# Fitting a minibinder to RsfS, swap by swap

A tryptophan on a strand of the target offered a broad aromatic surface to any protein that came near. It belonged to the ribosomal silencing factor RsfS from Eubacteriales, and it shared the binding site with leucines, other aromatic rings and acidic side chains.

The target sequence: MESGLVFEQVIQALQEKKAQNVKAIDISELTTIAQYFVICSGTSVTHIKTLADFVEEKLLESGVHCLHREGYNSARWILLDYGDVVVHIFHEEDREFYGLERLWQDGKPVPLAETQVAKA

The starting design, a helical minibinder of 92 residues: MSLEEDLRDIEERARRFGLEREAERIRRLYEEVRRRGFDEEALAELKERMRRLFYRLYLLERVEENEREFEAAGIKLEEAVPLNYYYEKERQ

A model of the two together, with the target as the first chain:
């Protein structure tokens, strides 16, 4: 599956389960190791795990397997590696502390056009 | 901007934290793939290993930069960080 389609399915899954502060950045001009940096927050350990589970479920329905997952048990910072799309799910406090968004701030922000529609 | 430039960055950062053996394994994979030609599967594996070390290094750099604050938050932050170098080393 093309990385753009994987990216879109990730965003849709996160929005459907009400991930907070979802941001996406195209980092392909900054590095060769990935194209899309996706970051969001959950409100609790349960919510963060639900976000990760649903992303995995939706992508698996399309035959896309997660290559690498970290942090699931503690659910403070879950990383889901889909190759060109890397998803970061944080507890809100940890997100600000690690400053991962600033790492990629020179990338191209990706508009998330389906946020309002997905909730309907 | 190139794959080799990204790998060199990772190698330089890895020396600082005693992870040069991990970076060397990635370098050997890079050289093998480069010599045999980049097929999509081999390139994907190489990039996956690079991403794993990249974020591990980022975490270690953040810990080093904020050592006092991390010590105050101790066990809680270390338990929450999925790319903590210490956790991965102990499991292997």
């Amino acid at each position: 599956m093309e990385s753009g389609l994987v990216f879109e399915q990730v965003i849709q899954a996160l929005q459907e389960k009400k991930a907070q502060n979802v941001k996406a950045i195209d980092i392909s001009e900054l590095t060769t190791i990935a194209q899309y940096f996706v970051i969001c927050s959950g409100t609790s350990v349960t919510h963060i795990k639900t976000l990760a589970d649903f992303v995995e479920e939706k992508l698996l329905e399309s035959g896309v397997h997660c290559l690498h997952r970290e942090g699931y048990n503690s659910a403070r910072w879950i990383l889901l590696d889909y190759g060109d799309v890397v998803v970061h799910i944080f507890h809100e406090e940890d997100r600000e502390f690690y400053g991962l968004e600033r790492l990629w701030q020179d990338g191209k922000p990706v508009p998330l056009a389906e946020t309002q529609v997905a909730k309907a | 901007m190139s794959l080799e430039e990204d790998l060199r960055d990772i190698e330089e950062r890895a020396r600082r934290f005693g992870l040069e053996r991990e970076a060397e394994r990635i370098r050997r994979l890079y050289e093998e793939v480069r010599r045999r030609g980049f097929d999509e599967e081999a390139l994907a594996e190489l990039k996956e290993r690079m991403r794993r070390l990249f974020y591990r290094l980022y975490l270690l750099e953040r810990v080093e930069e904020n050592e006092r604050e991390f010590e105050a938050a101790g066990i809680k932050l270390e338990e929450a960080v999925p790319l903590n170098y210490y956790y991965e080393k102990e499991r292997q």

All structures and changes in binding described here were computed, and none was measured.

The starting binder laid its third helix across the site, with further contacts from its first and fourth helices. A script chose the swaps, and each candidate was built from and compared with the parent sequence, meaning the best design up to that point.

## 1. Tyr55Phe

The binder's Tyr55, on the third helix, rested against the target's Leu79, His88 and Leu100 and hydrogen-bonded to its Trp104. The binder with Tyr55Phe was predicted to bind about as avidly as the parent sequence, which stayed in place.

Phenylalanine lost the hydrogen bond but kept the packing and also reached the target's Val86. The hydroxyl therefore seemed dispensable.

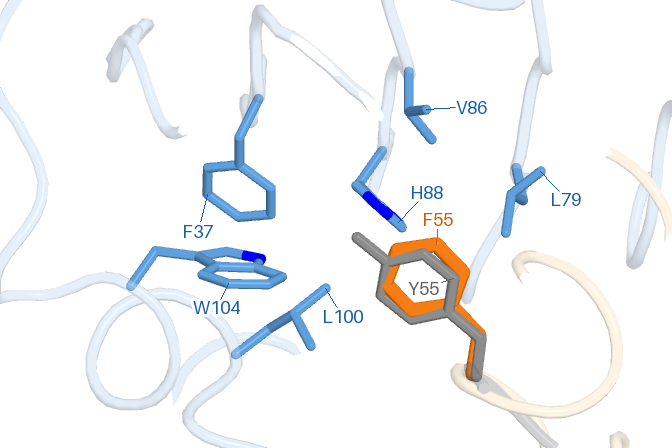
Tyr55Phe, with the old side chain in gray, the new one in orange and target residues, including Leu79, His88 and Trp104, in blue. Only one of the repeated predictions is pictured each time, with dashes for its possible hydrogen bonds; some don't hold up in repeat predictions, and the text doesn't count them.

## 2. Tyr55Arg

This swap put a flexible, charged side chain where the ring had met the target's Leu79, His88 and Leu100. The predicted effect on affinity was strongly detrimental.

Arginine turned to the target's Glu70 for a salt bridge and to the backbone of its Trp77 for a hydrogen bond, and the whole binder shifted. These polar contacts apparently could not replace a ring seated among hydrophobic neighbors.

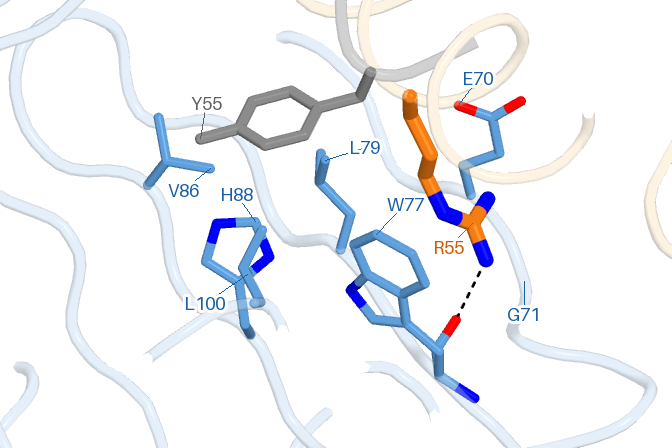
Tyr55Arg with the target's Glu70, Trp77, Leu79, His88 and Leu100.

## 3. Arg62Phe

Farther along the third helix, the binder's Arg62 hydrogen-bonded to the target backbone at Phe97 and Tyr98. Arg62Phe was evaluated for its effect on binding, and the prediction was unfavorable.

The new ring lay against those same residues but could donate no hydrogen bonds. Nearby contacts loosened too, with the binder's Phe54 leaving the target's Leu103. The added hydrophobic surface probably did not repay these losses.

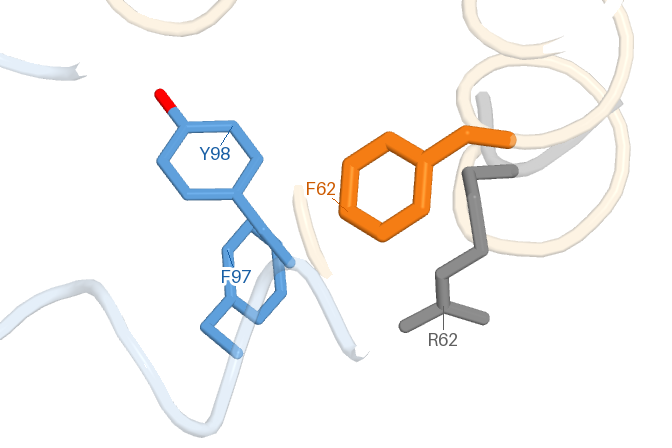
Arg62Phe beside the target's Phe97 and Tyr98.

## 4. Tyr55Ala

Tyr55Ala left only a methyl group in place of the side chain that had touched the target's Leu79, His88, Leu100 and Trp104. Much weaker binding was computed for this candidate.

The binder could no longer be placed reliably on the target. Since phenylalanine had been tolerated, the missing ring was the likely cause.

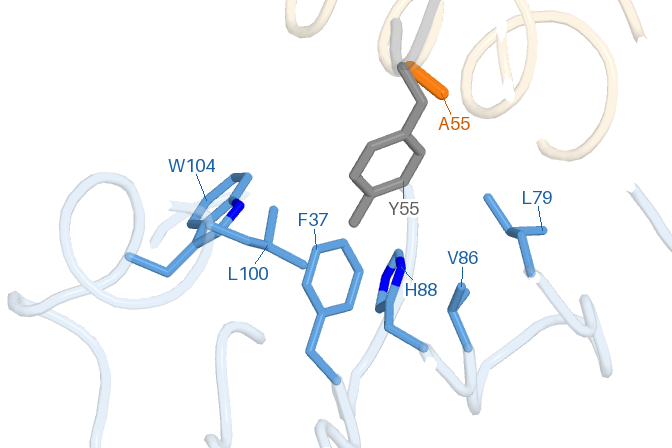
Tyr55Ala with the target's Leu79, His88, Leu100 and Trp104.

## 5. Tyr58Phe

One turn beyond position 55, the binder's Tyr58 leaned on the target's Leu100 and Leu103 and hydrogen-bonded to its backbone at Tyr98 and Gly99. With Tyr58Phe made, the binder was expected to bind better, and this candidate became the parent sequence.

Phe58 settled among the target's Trp77, Tyr98 and Leu100. A buried hydroxyl must shed water and line up with a partner, so removing it may have freed the ring to fit this hydrophobic patch more comfortably.

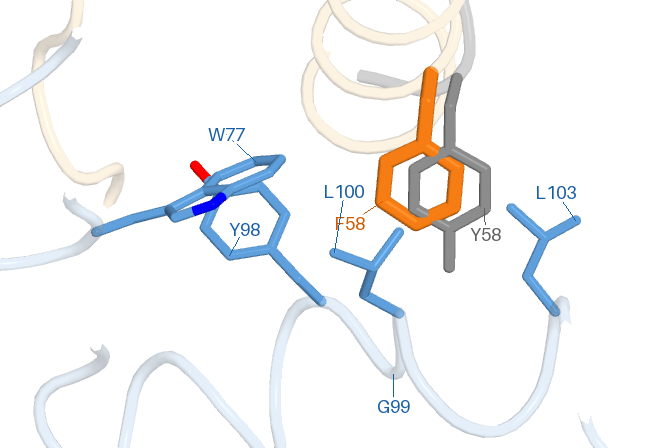
Tyr58Phe among the target's Trp77, Tyr98, Gly99, Leu100 and Leu103.

## 6. Leu83Phe

In the new parent sequence, Leu83 on the binder's fourth helix had no lasting contact with the target. The binder with Leu83Phe was predicted to bind about as avidly as its parent, and the swap was not kept.

Phenylalanine found no steady partner either, so its extra surface presumably went unused.

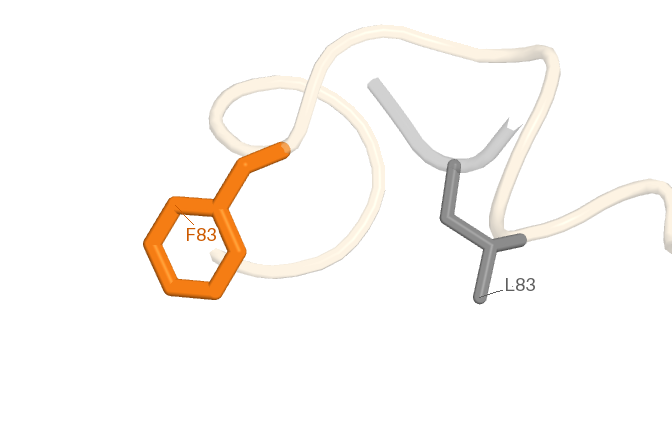
Leu83Phe, with the old binder laid onto the new pose and no target residue close enough to draw.

## 7. Leu3Phe, Asp6Leu and Phe58Val

On the binder's first helix, Leu3 grazed the target's Thr32, while Asp6 hydrogen-bonded to the target's Thr31 and Thr32. The binder's Phe58 sat against the target's Trp77, Tyr98 and Leu100. The combined effect of the swaps on affinity was predicted to be severely detrimental.

Phe3 remained peripheral, Leu6 traded the hydrogen bonds for contact with the target's Ile33, and Val58 reached only the target's Leu103. The binder's Lys47 also lost its bond to the target backbone at Thr32. The damage could have come from the loop contacts, the missing ring or both.

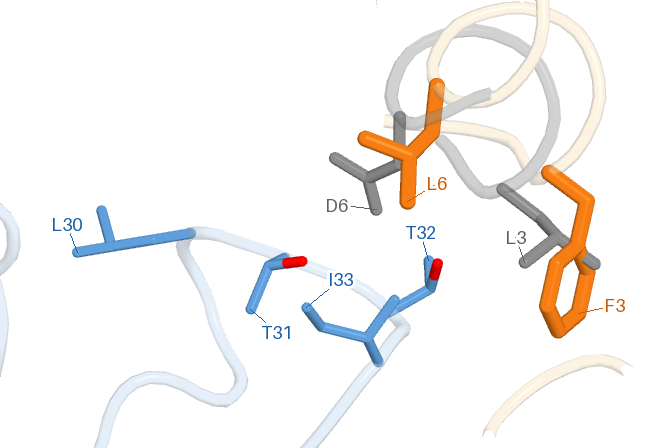
Asp6Leu and Leu3Phe beside the target's Leu30, Thr31, Thr32 and Ile33.

## 8. Arg51His

The binder's Arg51, on the third helix, formed a salt bridge with the target's Asp81, lay against its Ile33 and Gly83, and hydrogen-bonded to the Ile33 backbone. When Arg51His was evaluated for binding, the prediction was strongly unfavorable.

Histidine touched the target's Ile33 and Val86 but made neither polar interaction. Being shorter and mostly uncharged, it probably could not link the loop backbone to the acidic side chain.

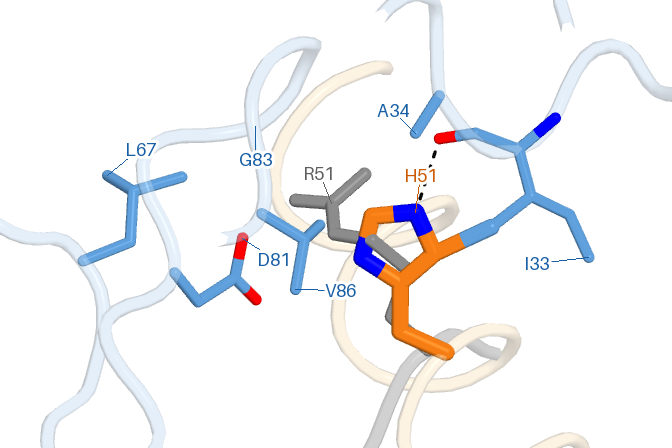
Arg51His with the target's Ile33, Asp81, Gly83 and Val86.

## 9. Tyr55Phe, Leu59Phe and Asn84Arg

Before these swaps, the binder's Tyr55 met the target's Leu79, His88 and Leu100, and Leu59 met the target's Trp77 and Tyr98. Asn84, on the fourth helix, brushed the target's Ser74. Weaker binding was computed for the trio.

Phe55 now lay against the target's Phe37, Leu79 and Val86, Phe59 kept only Trp77, and Arg84 had no stable partner. Tyr55Phe alone had been neutral in the starting design, so crowding between neighboring rings was one possibility, but no single swap could be blamed.

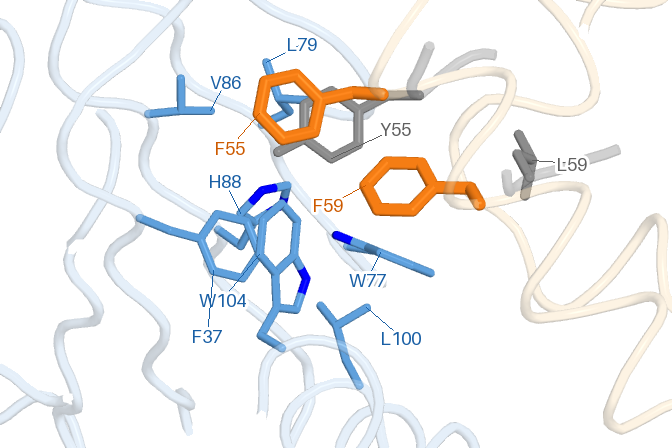
Tyr55Phe and Leu59Phe with the target's Phe37, Trp77, Leu79 and Val86.

## 10. Leu3Glu, Arg51Leu and Leu83Ile

The binder's Arg51 linked the target's Ile33 and Asp81, whereas Leu3 only skimmed the target and Leu83 had no regular partner. With these swaps made, the binder was expected to bind far worse.

Its pose shifted, and Leu51 ended up against the target's Thr31 and Trp104. Neither Glu3 nor Ile83 engaged the target. Losing arginine's polar interactions was the likeliest explanation, although this candidate did not isolate it.

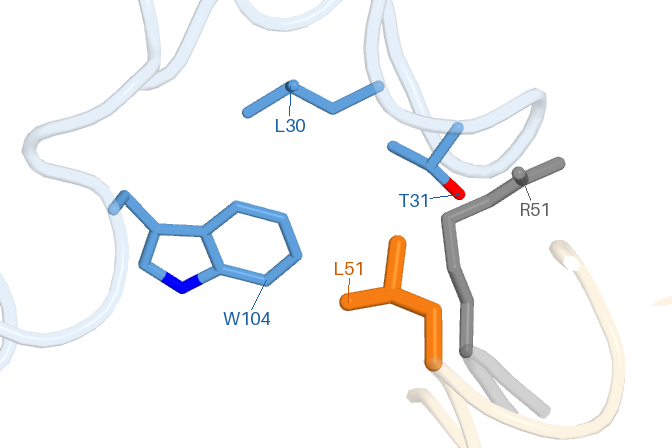
Arg51Leu with the target's Leu30, Thr31 and Trp104, the old binder laid onto the new pose.

## 11. Phe58Ser

This swap put a small polar group where the ring had touched the target's Trp77, Tyr98 and Leu100. The binder with Phe58Ser was predicted to bind less avidly than the parent sequence.

Serine contacted only the target's Leu103, and the binder's Tyr55 slipped off the target's Leu100. The ring seemed both to fill its own patch and to support its neighbor.

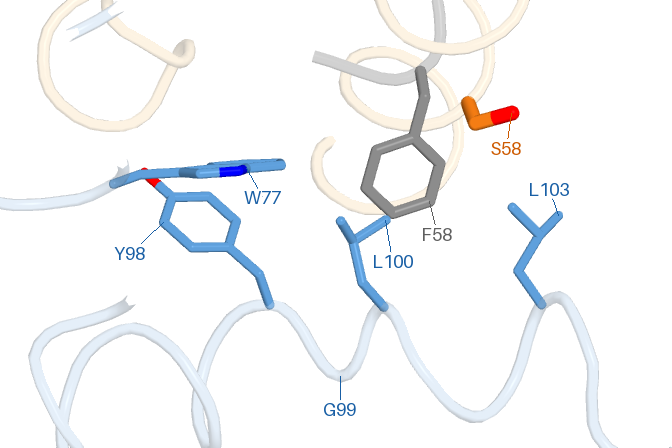
Phe58Ser among the target's Trp77, Tyr98, Leu100 and Leu103.

## 12. Phe54Leu, Phe58Val and Pro82Gln

The binder's Phe54 nestled against the target's Ile33, Leu103 and Trp104, and Phe58 covered the target's Trp77, Tyr98 and Leu100. Pro82, on the fourth helix, just reached the target's Arg76. The modelled effect of these swaps on affinity was detrimental.

Leu54 retained only Trp104, Val58 touched Leu100 and Leu103, and Gln82 made no steady contact. The smaller side chains probably covered the hydrophobic surface less fully, though their separate costs remained unknown.

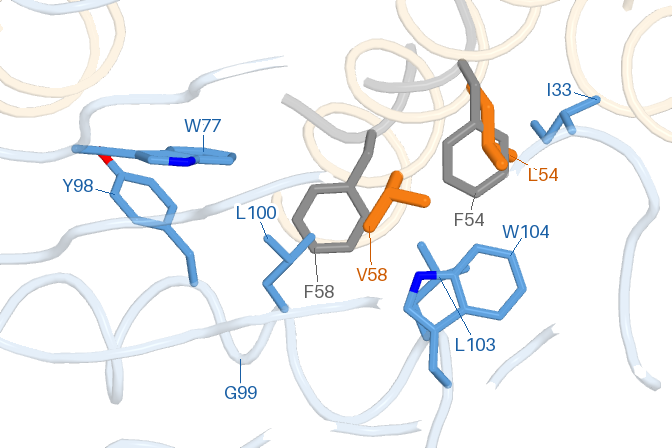
Phe58Val and Phe54Leu with the target's Ile33, Trp77, Leu100, Leu103 and Trp104.

## 13. Arg51Val, Ala80Asp and Pro82Leu

This candidate replaced the arginine paired with the target's Asp81, along with two fourth-helix residues: Ala80, which had no steady partner, and Pro82, which grazed the target's Arg76. The set was evaluated for binding, and the computed verdict was highly unfavorable.

No dependable bound arrangement emerged, leaving no new contacts to interpret. Valine cannot form a salt bridge, so the result fitted the earlier swaps at position 51, but the other changes may have contributed.

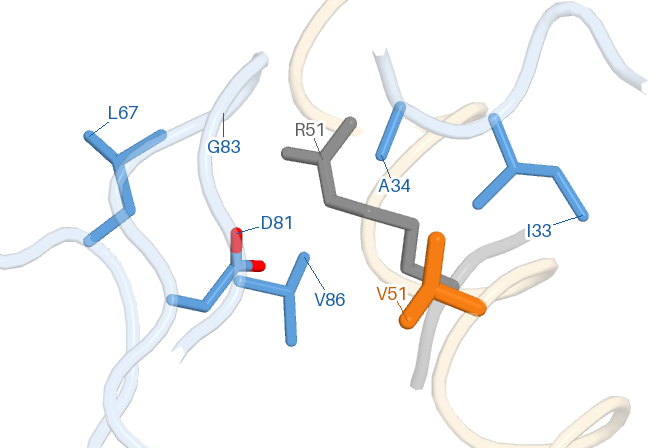
Arg51Val with the target's Ile33, Asp81 and Gly83.

## 14. Glu48Arg, Leu59Ala and Asn84Tyr

Glu48, on the binder's third helix, lay at the fringe of the target's Leu67, His68 and Asp81. The binder's Leu59 touched the target's Trp77 and Tyr98, and Asn84 brushed the target's Ser74. Tighter binding was computed for this candidate, and all three swaps entered the parent sequence.

Arg48 rested on Leu67, Ala59 still touched Trp77, and Tyr84 had no lasting contact. The binder's Tyr55 also regained its hydrogen bond to the target's Trp104, absent in the previous parent. Reversing a negative charge near Asp81 may have eased repulsion, and alanine may have given nearby rings room, but neither idea was tested alone.

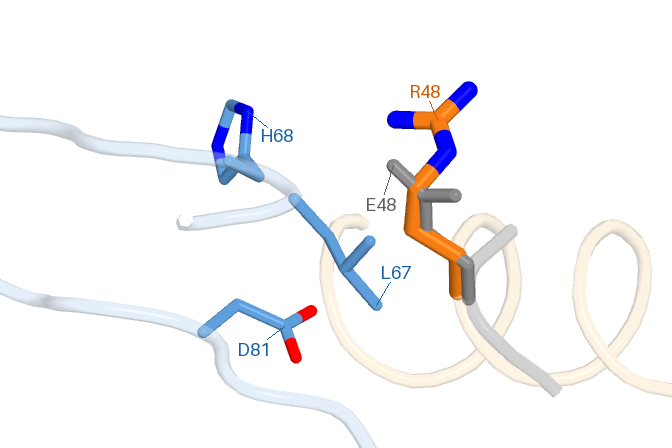
Glu48Arg beside the target's Leu67, His68 and Asp81.

## 15. Arg51Ser, Arg62Phe and Asn66Trp

Along the updated binder's third helix, Arg51 still paired with the target's Asp81, Arg62 lay against the target's Tyr98, and Asn66 touched the target's Phe97. With all three replaced, the binder was expected to bind much worse.

Its position on the target became too uncertain to assign contacts. Single swaps at positions 51 and 62 had already been costly, making both plausible causes, while the role of the binder's new Trp66 stayed unresolved.

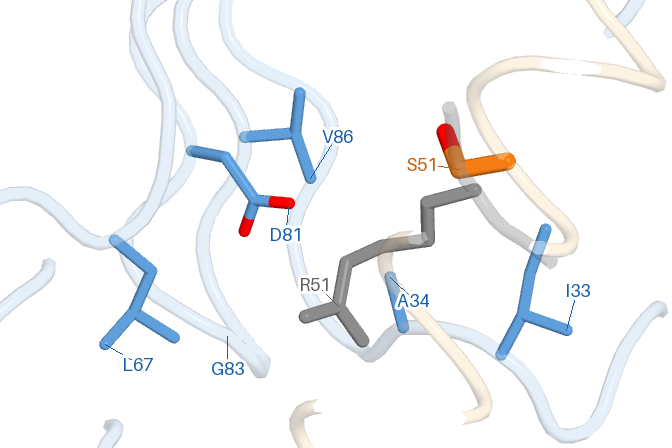
Arg51Ser, with the variant laid onto the earlier design's pose, near the target's Ile33, Asp81 and Gly83.

## 16. Arg62Met

This swap exchanged the arginine resting on the target's Tyr98 for a flexible, uncharged side chain. The binder with Arg62Met was predicted to bind far less avidly than the parent sequence.

Methionine touched the target's Trp77 and Tyr98, but the binder shifted. Its Arg48, Phe54 and Tyr55 lost the target's Leu67, Leu103 and Leu100, respectively. As with phenylalanine, a hydrophobic residue here seemed to gain local packing at the expense of the helix's overall fit.

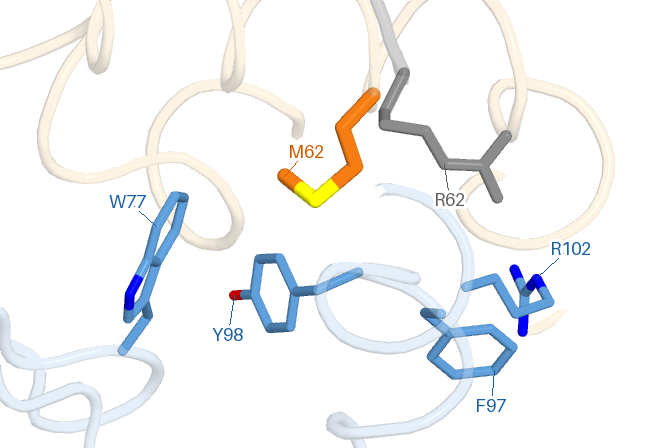
Arg62Met with the target's Trp77, Phe97, Tyr98 and Arg102.

## The resulting design

Candidate 14 was the best overall, and it was predicted to bind better than the starting design, with a confidently modelled interface. It carried Glu48Arg, Tyr58Phe, Leu59Ala and Asn84Tyr.

Its sequence: MSLEEDLRDIEERARRFGLEREAERIRRLYEEVRRRGFDEEALAELKRRMRRLFYRLFALERVEENEREFEAAGIKLEEAVPLYYYYEKERQ

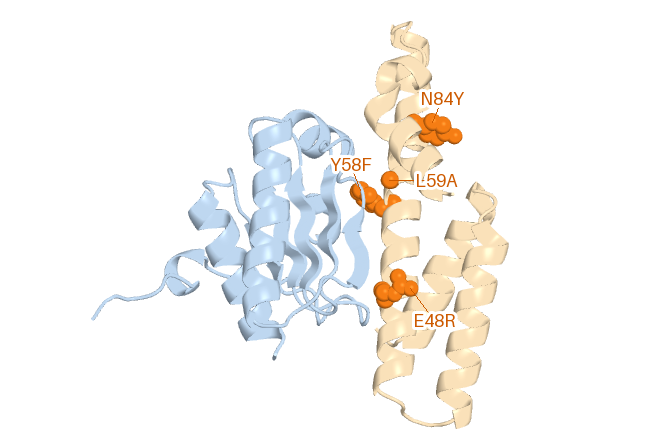
The whole final complex, with the target in pale blue, the binder in pale orange and side chains that differ from the start as orange spheres.

## What RsfS asked of a binder

The predictions favored an interface carried by the binder's third helix, with aromatic rings flanked by arginines. Position 51 called for arginine, which joined the target's Asp81 to its Ile33 backbone. Position 55 needed a ring against the target's Leu79 and His88, either tyrosine or phenylalanine. Position 58 did best with phenylalanine near the target's Tyr98 and Leu100, and position 62 with arginine.

Support for the binder's Asp6, Phe54, Arg48 and Ala59 was less direct, because those positions changed only in combinations. Its Tyr84 was carried along without an evident role.

The predictions argued against replacing the binder's Arg51, putting small or charged residues at 55, shrinking the ring at 58, or making 62 hydrophobic. They favored keeping the helix seated over gaining a new salt bridge or hydrophobic contact that came with a shifted pose.